# Mutations at the interface of a nanobody with TPPP3

The starting design was a 115-residue nanobody modelled against a helical surface and an adjoining loop of tubulin polymerization-promoting protein family member 3 (TPPP3) from Euteleosteomorpha.

Target sequence: MAESGHREQLLASFQRFAVHGDAKASGRELNGKNWAKLCKDCRVADGKAVTATEVDIVFSKVKQKASRVLTFEEFQRALEELAPKRFKGQSKEEALESMSQLVEGQEPTNAGVTVRPPPDLLQTSSRPPPPSPPLDLL

Starting nanobody: EVQLVESGGGLVQTGDSLRLSCAASGSISYIFYMAWFRQAPGKQRELVARVNVADLAYYADFAKVRFTISRDTAKQTVYLQMSSLRPEDTAVYYCAVDADGGTYWGQGTQVTVSS

Predicted structure:
Amino acid sequence: MAESGHREQLLASFQRFAVHGDAKASGRELNGKNWAKLCKDCRVADGKAVTATEVDIVFSKVKQKASRVLTFEEFQRALEELAPKRFKGQSKEEALESMSQLVEGQEPTNAGVTVRPPPDLLQTSSRPPPPSPPLDLL
Amino acid sequence: EVQLVESGGGLVQTGDSLRLSCAASGSISYIFYMAWFRQAPGKQRELVARVNVADLAYYADFAKVRFTISRDTAKQTVYLQMSSLRPEDTAVYYCAVDADGGTYWGQGTQVTVSS
């Protein structure tokens, strides 16, 4: 379904949420809390067609039985499950593309913290100096 | 399959800088992160730094200030910029790629820092 460029962008969003709240996390696995946050922040859960309850149900459905996390493949299957519910009246392929558009390029929000104006927001991921000037920042 | 080629190692003086490069070739479906490890004689291999597809980096404590990891996605290449090198940084530096099929390792490049 998605082109390889779309898959990489989707993986990048997955990893941003997967490491949220834990800088040491590898980004291979997405726990239930951060899965729910992803769905909220990306508006996959819109409170109408897809509710928070449905988000929790699909997490339990696609994960391995004993696991408490999703792999990237399971995350993709969860989006496939939700897409026809979120985008009714579209073909399966169209709904999945619409779902991918919601998720690609997104970052976790700081829920419960007032967002400062961008020019003044010196958010620290508190941490290592910025990498060398990368060519891919454009 | 997947091949990793490191370059940029060598003999340098205390206080010098070096930039290591690692180019990945072959077919890689899912890369979770690219990383640098090092192994000094008689010691266990240790993580230096890793960077994921979202460009989020993690550094070992000894590397946080003096080393910078970065990548060039167009070339499938990861870099390690090392500055203010010390004799204790002497090691073989290994490139690693963690992907869907497992972890791939380069052959290593020697970095030797003389007093």
């Amino acid at each position: 379904m998605a082109e390889s460029g779309h898959r990489e962008q989707l993986l990048a969003s997955f990893q941003r949420f997967a490491v949220h709240g834990d800088a040491k996390a590898s980004g291979r696995e997405l726990n239930g809390k951060n899965w729910a946050k992803l769905c909220k922040d990306c508006r996959v859960a819109d409170g109408k067609a897809v509710t928070a309850t449905e988000v929790d149900i699909v997490f339990s459905k696609v994960k391995q039985k004993a696991s408490r996390v999703l792999t990237f493949e399971e995350f993709q299957r969860a989006l496939e499950e939700l897409a026809p519910k979120r985008f009714k009246g579209q073909s399966k392929e169209e709904a999945l593309e619409s779902m991918s558009q919601l998720v690609e390029g997104q970052e976790p929000t700081n829920a419960g913290v007032t967002v400062r104006p961008p020019p003044d927001l010196l958010q620290t991921s508190s941490r290592p100096p910025p990498p060398s000037p990368p060519l891919d920042l454009l | 399959e997947v091949q990793l080629v490191e370059s940029g190692g060598g003999l340098v003086q205390t206080g010098d800088s070096l930039r290591l490069s690692c180019a990945a070739s072959g077919s890689i479906s899912y890369i979770f992160y690219m990383a640098w490890f090092r192994q000094a004689p008689g010691k266990q291999r240790e993580l230096v730094a890793r960077v994921n597809v979202a460009d989020l980096a993690y550094y070992a404590d000894f590397a946080k200030v003096r080393f910078t990891i970065s990548r060039d996605t167009a070339k499938q290449t990861v870099y390690l910029q090392m500055s203010s090198l010390r004799p204790e940084d002497t090691a073989v530096y290994y490139c690693a790629v963690d992907a869907d099929g497992g972890t791939y390792w380069g052959q290593g490049t020697q970095v030797t820092v003389s007093s």

Numbering is sequential along each chain and follows no antibody scheme. All structures and effects described here came from computational prediction, not measurement.

In the nanobody's CDR1, Tyr30 lay against target Arg7 and Phe72, and Phe32 against target Leu11 and Arg28. CDR2 residues Asn52, Val53, Ala54 and Leu56 followed the target helix from Glu8 to Arg16, while binder Arg50 hydrogen-bonded to the target backbone at Lys24 and Ala25. In CDR3, Asp98 formed a salt bridge with target Arg28, and Asp100 sat near target Glu73. Each mutant was made from, and compared with, the best design so far, called the working design.

## The surface around target Gln15

Leucine in place of binder Asn52 was expected to help. Both side chains rested against target Gln15, but the nanobody shifted, gaining a hydrogen bond from its Ala54 backbone to that glutamine and losing those from Arg50 to target Lys24 and Ala25. Leucine may have suited the nonpolar stem of the glutamine better than a polar amide did. This mutant became the working design.

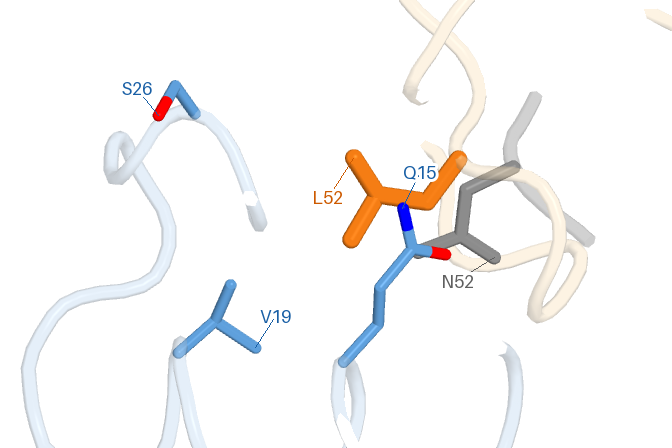
Leucine (orange) in place of binder Asn52 (gray), with target Gln15, Val19 and Ser26 (blue). These views use one predicted model apiece and draw its polar contacts as dashes; a bond that most other predictions lack is treated as absent in the text.

Tryptophan in place of binder Phe32, together with glycine in place of Ala99, was expected to hurt greatly. The larger ring kept the contacts with target Leu11 and Arg28 and added Phe72, and both positions retained their backbone hydrogen bonds in a shifted pose. These contacts did not explain the setback, which could not be assigned to either mutation.

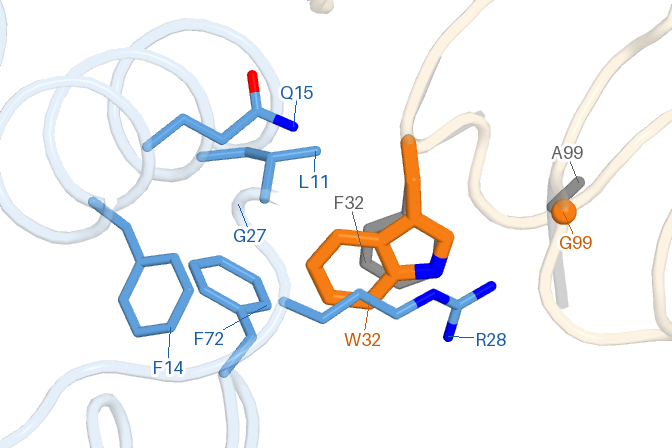
Tryptophan and glycine in place of binder Phe32 and Ala99, with target Leu11, Gln15, Arg28 and Phe72, the earlier binder overlaid on the new pose.

Phenylalanine in place of binder Leu52 was expected to hurt severely. Whereas leucine had nestled against target Gln15, this mutant could not be placed reliably. A rigid aromatic ring was perhaps too bulky for the site.

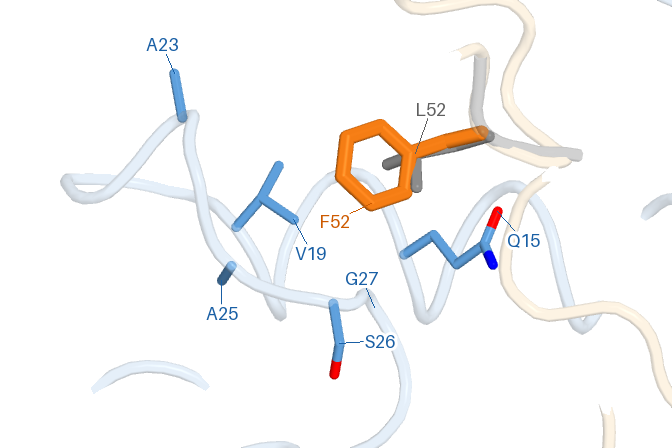
Phenylalanine in place of binder Leu52, overlaid on the earlier pose, with target Gln15, Val19, Ala23 and Ser26.

With aspartate in place of binder Phe32, the change was expected to hurt substantially. No dependable arrangement of the complex emerged. A short, charged side chain was probably a poor substitute for the ring that had covered target Leu11, even with the positive target Arg28 nearby.

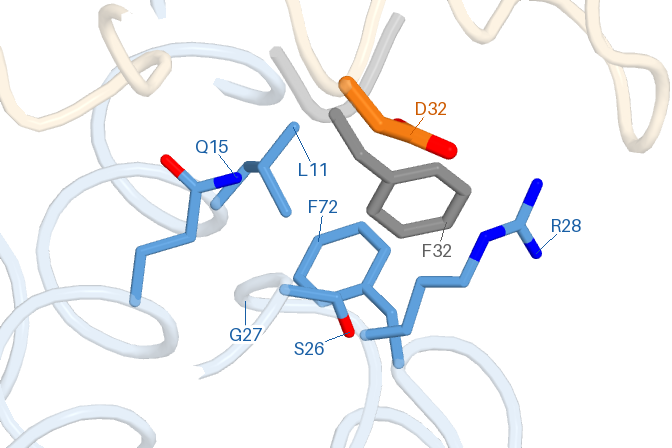
Aspartate in place of binder Phe32, overlaid on the earlier pose, with target Leu11, Gln15, Arg28 and Phe72.

## CDR3 beside target Arg28 and Glu73

Histidine in place of binder Asp100, combined with threonine in place of Gly101, was expected to help. In the working design, the aspartate had only grazed target Arg28; histidine lightly brushed both that residue and target Glu73. Position 101 made no lasting contact before or after. As the pose adjusted, binder Tyr30 gained a hydrogen bond to target Glu73. Removing a negative charge near this glutamate plausibly contributed, although neither mutation was tested alone. Both were carried forward with Leu52.

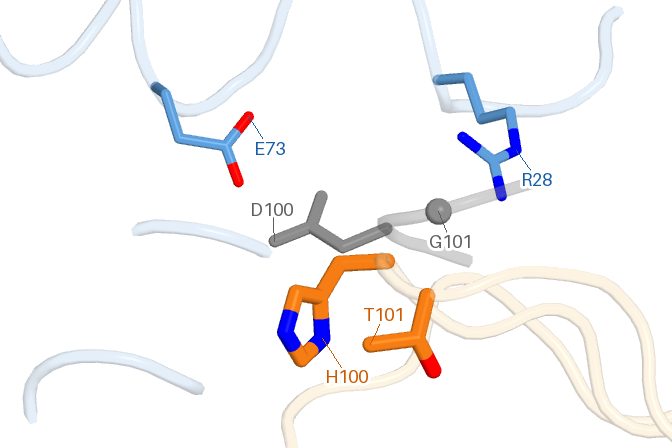
Histidine and threonine in place of binder Asp100 and Gly101, with target Arg28 and Glu73.

## CDR2 and its neighbours along the target helix and loop

Alanine in place of binder Val53 and leucine in place of Ala54 were together expected to hurt greatly. Position 53 exchanged target Glu8 for Ala12 while keeping Leu11, and position 54 reached target Gln9 as well as Ala12. Their backbone bonds to target Gln15 survived, but the nanobody moved, and its Arg50 lost the hydrogen bond that the working design made to the backbone of target Ala23. The redistributed bulk may have fitted the helix less well.

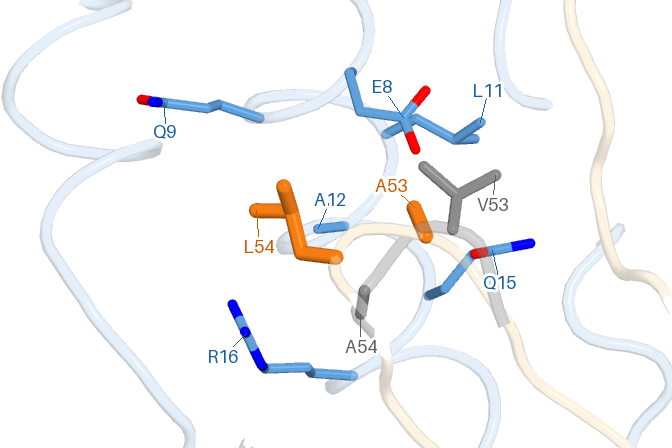
Alanine and leucine in place of binder Val53 and Ala54, with target Glu8, Gln9, Leu11, Ala12 and Gln15.

Threonine in place of binder Tyr58 was expected to hurt. The tyrosine had no consistent partner in the working design, whereas threonine touched target Pro134. In the altered pose, binder Val53 gained contact with target Ala12, and Arg50 lost its bond to target Ala23. The tyrosine may therefore have mattered indirectly, by supporting the orientation of CDR2.

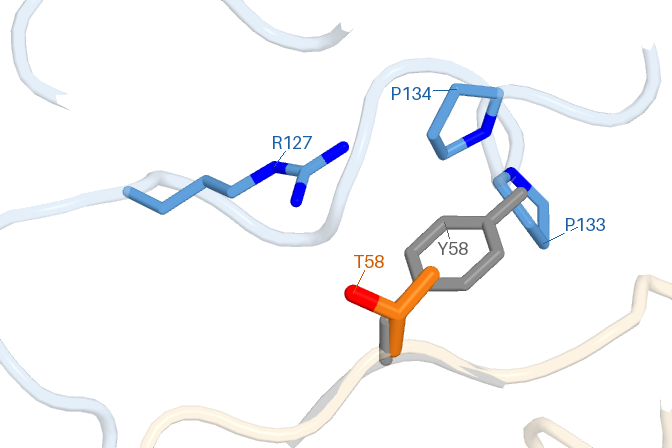
Threonine in place of binder Tyr58, with target Arg127, Pro133 and Pro134, the earlier binder overlaid on the new pose.

Pairing proline in place of binder Arg50 with tryptophan in place of Ala54 was expected to hurt severely. The original residues had bonded to target Ala23 and lain against target Ala12, respectively, but the mutant's position was uncertain. Proline could have distorted the backbone, or tryptophan could have crowded the helix; their effects were not separated.

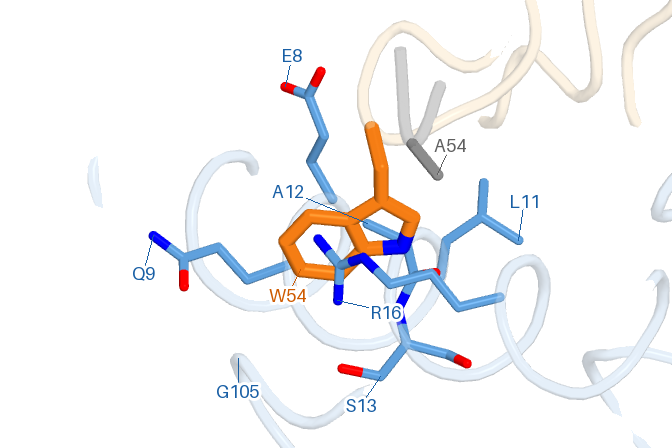
Tryptophan in place of binder Ala54, overlaid on the earlier pose, with target Gln9, Ala12, Ser13 and Arg16.

Tyrosine in place of binder Phe32, alongside glutamate in place of Tyr58, was expected to hurt considerably. The prediction settled on no trustworthy pose. One mutation added a hydroxyl to the ring that had met nonpolar target Leu11, and the other put a charge at a position without a regular contact. Either or both could have been responsible.

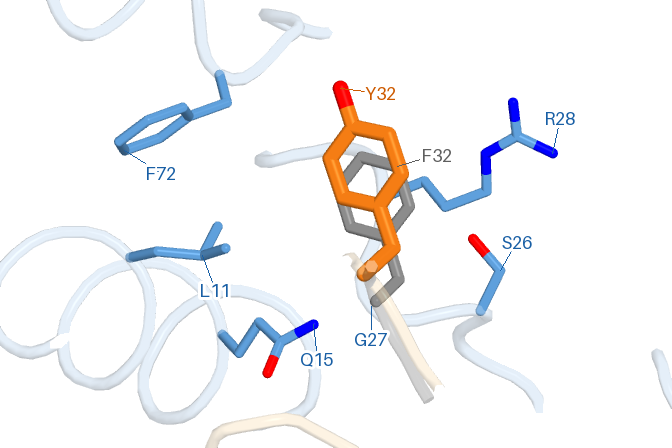
Tyrosine in place of binder Phe32, with target Leu11, Gln15, Arg28 and Phe72.

Valine in place of binder Leu52 was expected to hurt greatly. It still touched target Gln15, but the nanobody repositioned: its Arg50 switched from target Ala23 to the Lys24 backbone, its Tyr58 met target Ala23, and its framework Arg71 lost a salt bridge with target Glu8. Taken with the phenylalanine mutant, this suggested that leucine's reach and shape mattered beyond hydrophobicity.

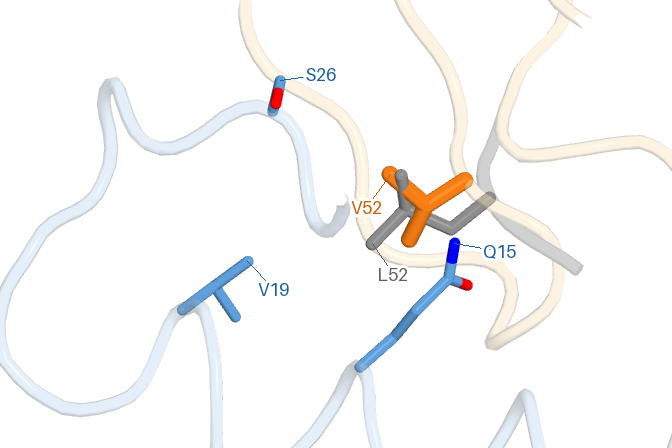
Valine in place of binder Leu52, with target Gln15, Val19 and Ser26.

## CDR3 and CDR2 across the centre and rim

Tryptophan in place of binder Thr103 was expected to hurt substantially. Threonine had made no stable contact, while tryptophan lay against Pro131 and Pro133 in the target's tail. Binder Tyr33 and Arg45 also reached the tail, but Arg50 lost its bond to target Ala23. The new contacts may have drawn the nanobody into a less favorable orientation.

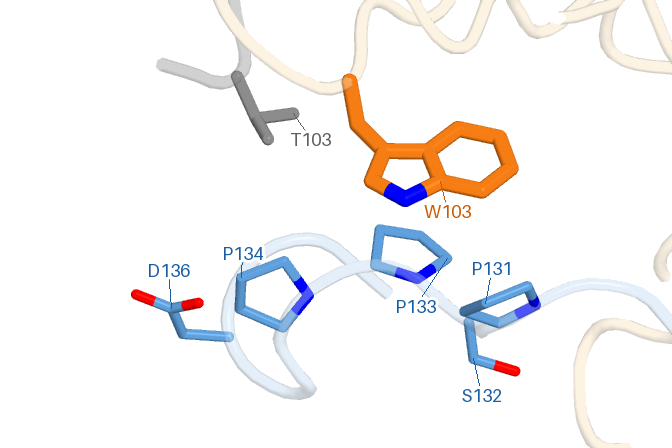
Tryptophan in place of binder Thr103, with target Pro131, Ser132, Pro133, Pro134 and Asp136.

Asparagine in place of binder Leu52 and aspartate in place of His100, both starting residues, were jointly expected to hurt greatly. Asparagine still met target Gln15, but aspartate lacked histidine's light contacts. In the shifted pose, hydrogen bonds from binder Ala54 to target Gln15 and from binder Arg50 to target Ala23 disappeared. This agreed with the earlier gains without isolating either position.

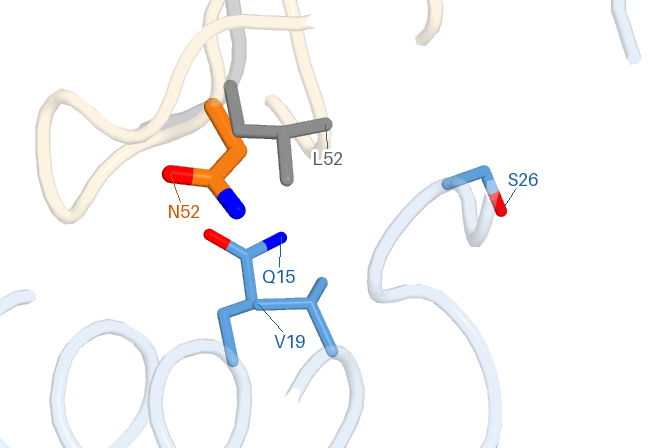
Asparagine in place of binder Leu52, with target Gln15, Val19 and Ser26.

The combination of threonine in place of binder Arg50 and phenylalanine in place of Leu56 was expected to hurt severely. The pose changed, and phenylalanine added target Val19 and Pro117 to leucine's contact with target Arg16. Threonine, however, made no persistent contact. Its short side chain probably could not span the gap to target Ala23, although the added ring might also have been costly.

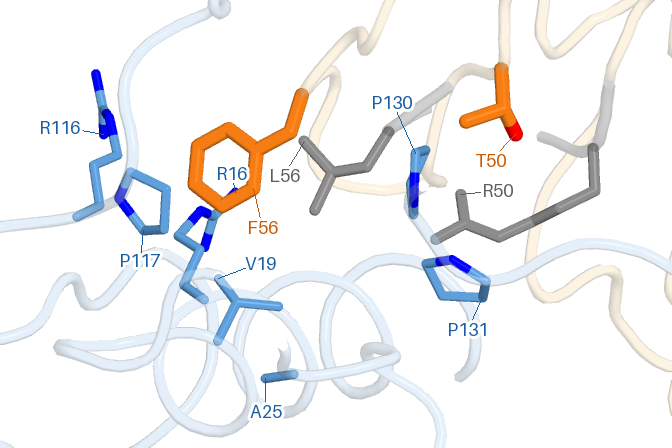
Threonine and phenylalanine in place of binder Arg50 and Leu56, with target Arg16, Val19, Ala25 and Pro117.

## CDR1 beside target Leu11 and Phe72

Isoleucine in place of binder Phe32 was expected to hurt greatly. It preserved the backbone bond to target Gln15 and the contact with target Arg28, but no longer reached target Leu11. As the pose moved, binder His100 settled against target Glu73, while binder Tyr30 lost its hold on target Phe72 and Glu73. The flat ring seemed to fill this patch in a way that a branched side chain could not.

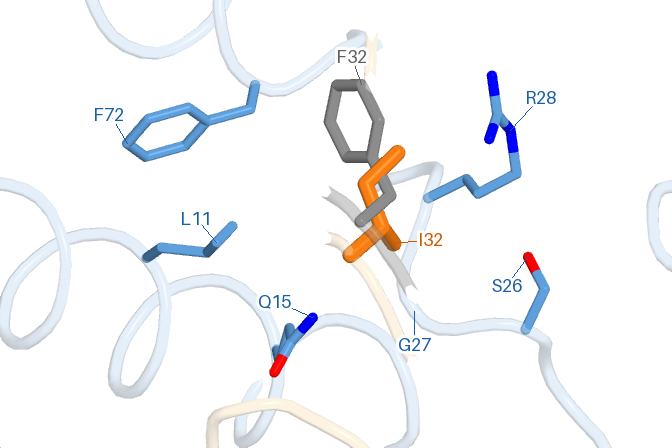
Isoleucine in place of binder Phe32, with target Leu11, Gln15, Arg28 and Phe72.

Alanine in place of binder Ile31 was expected to make little difference. Both residues only skimmed target Leu11, suggesting that the larger side chain contributed little. A shift gave binder Ser29 a backbone hydrogen bond to target Arg7 and brought binder Val53 against target Ala12, with no clear net benefit. The mutation was not retained.

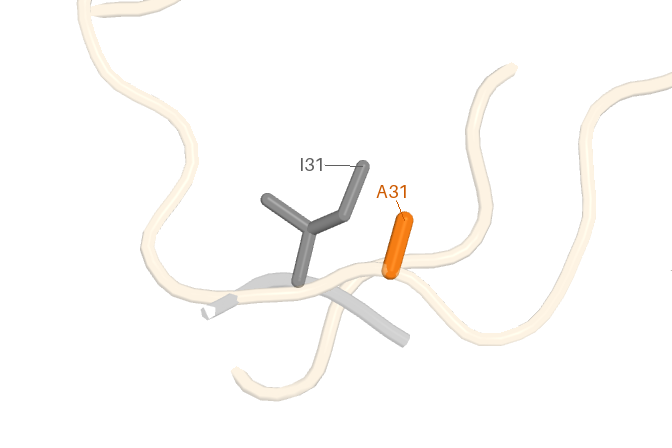
Alanine in place of binder Ile31, with no target residue near enough to be drawn.

## The interface as a whole

The best design carried leucine in place of Asn52, histidine in place of Asp100 and threonine in place of Gly101. Together these mutations were expected to help greatly relative to the start, although the modelled interface was only moderately certain.

Final nanobody: EVQLVESGGGLVQTGDSLRLSCAASGSISYIFYMAWFRQAPGKQRELVARVLVADLAYYADFAKVRFTISRDTAKQTVYLQMSSLRPEDTAVYYCAVDAHTGTYWGQGTQVTVSS

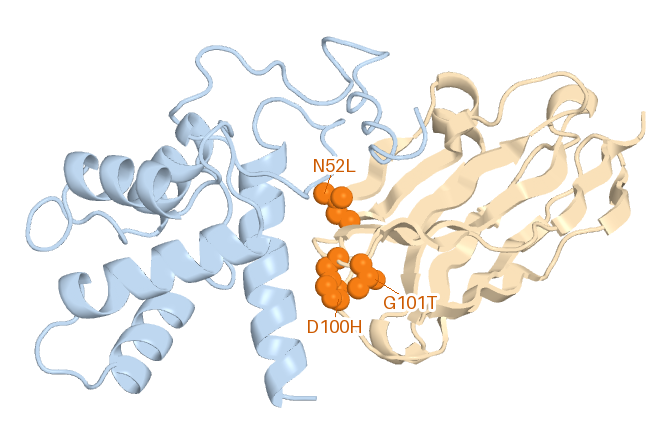
The final complex, with the target pale blue, the nanobody pale orange and the side chains that differ from the start as orange spheres.

The predictions favored a close fit around target Gln15, which hydrogen-bonded to the binder backbone at positions 32, 53 and 54. On the binder, they preferred phenylalanine at 32 against target Leu11 and Arg28, and leucine at 52 over asparagine, valine or phenylalanine. Compact Val53 and Ala54, with Leu56, lined the helix, though these were varied only in double mutants.

Polar contacts surrounded this centre: binder Tyr30 with target Glu73, the long binder Arg50 with the target Ala23 backbone, binder Arg71 with target Glu8, and binder Asp98 and the Ala99 backbone with target Arg28. Their individual contributions were not isolated. On the binder, histidine and threonine were favored as a pair at 100 and 101, tyrosine was preferred to threonine at 58, and position 31 tolerated alanine.

The predictions argued against replacing the ring at binder position 32 with a charged or branched side chain, changing the size of residue 52, or adding bulk at 103 toward the target's proline-rich tail. They also gave reason to avoid extra contacts that came at the expense of the fit along the target helix and its neighbouring loop.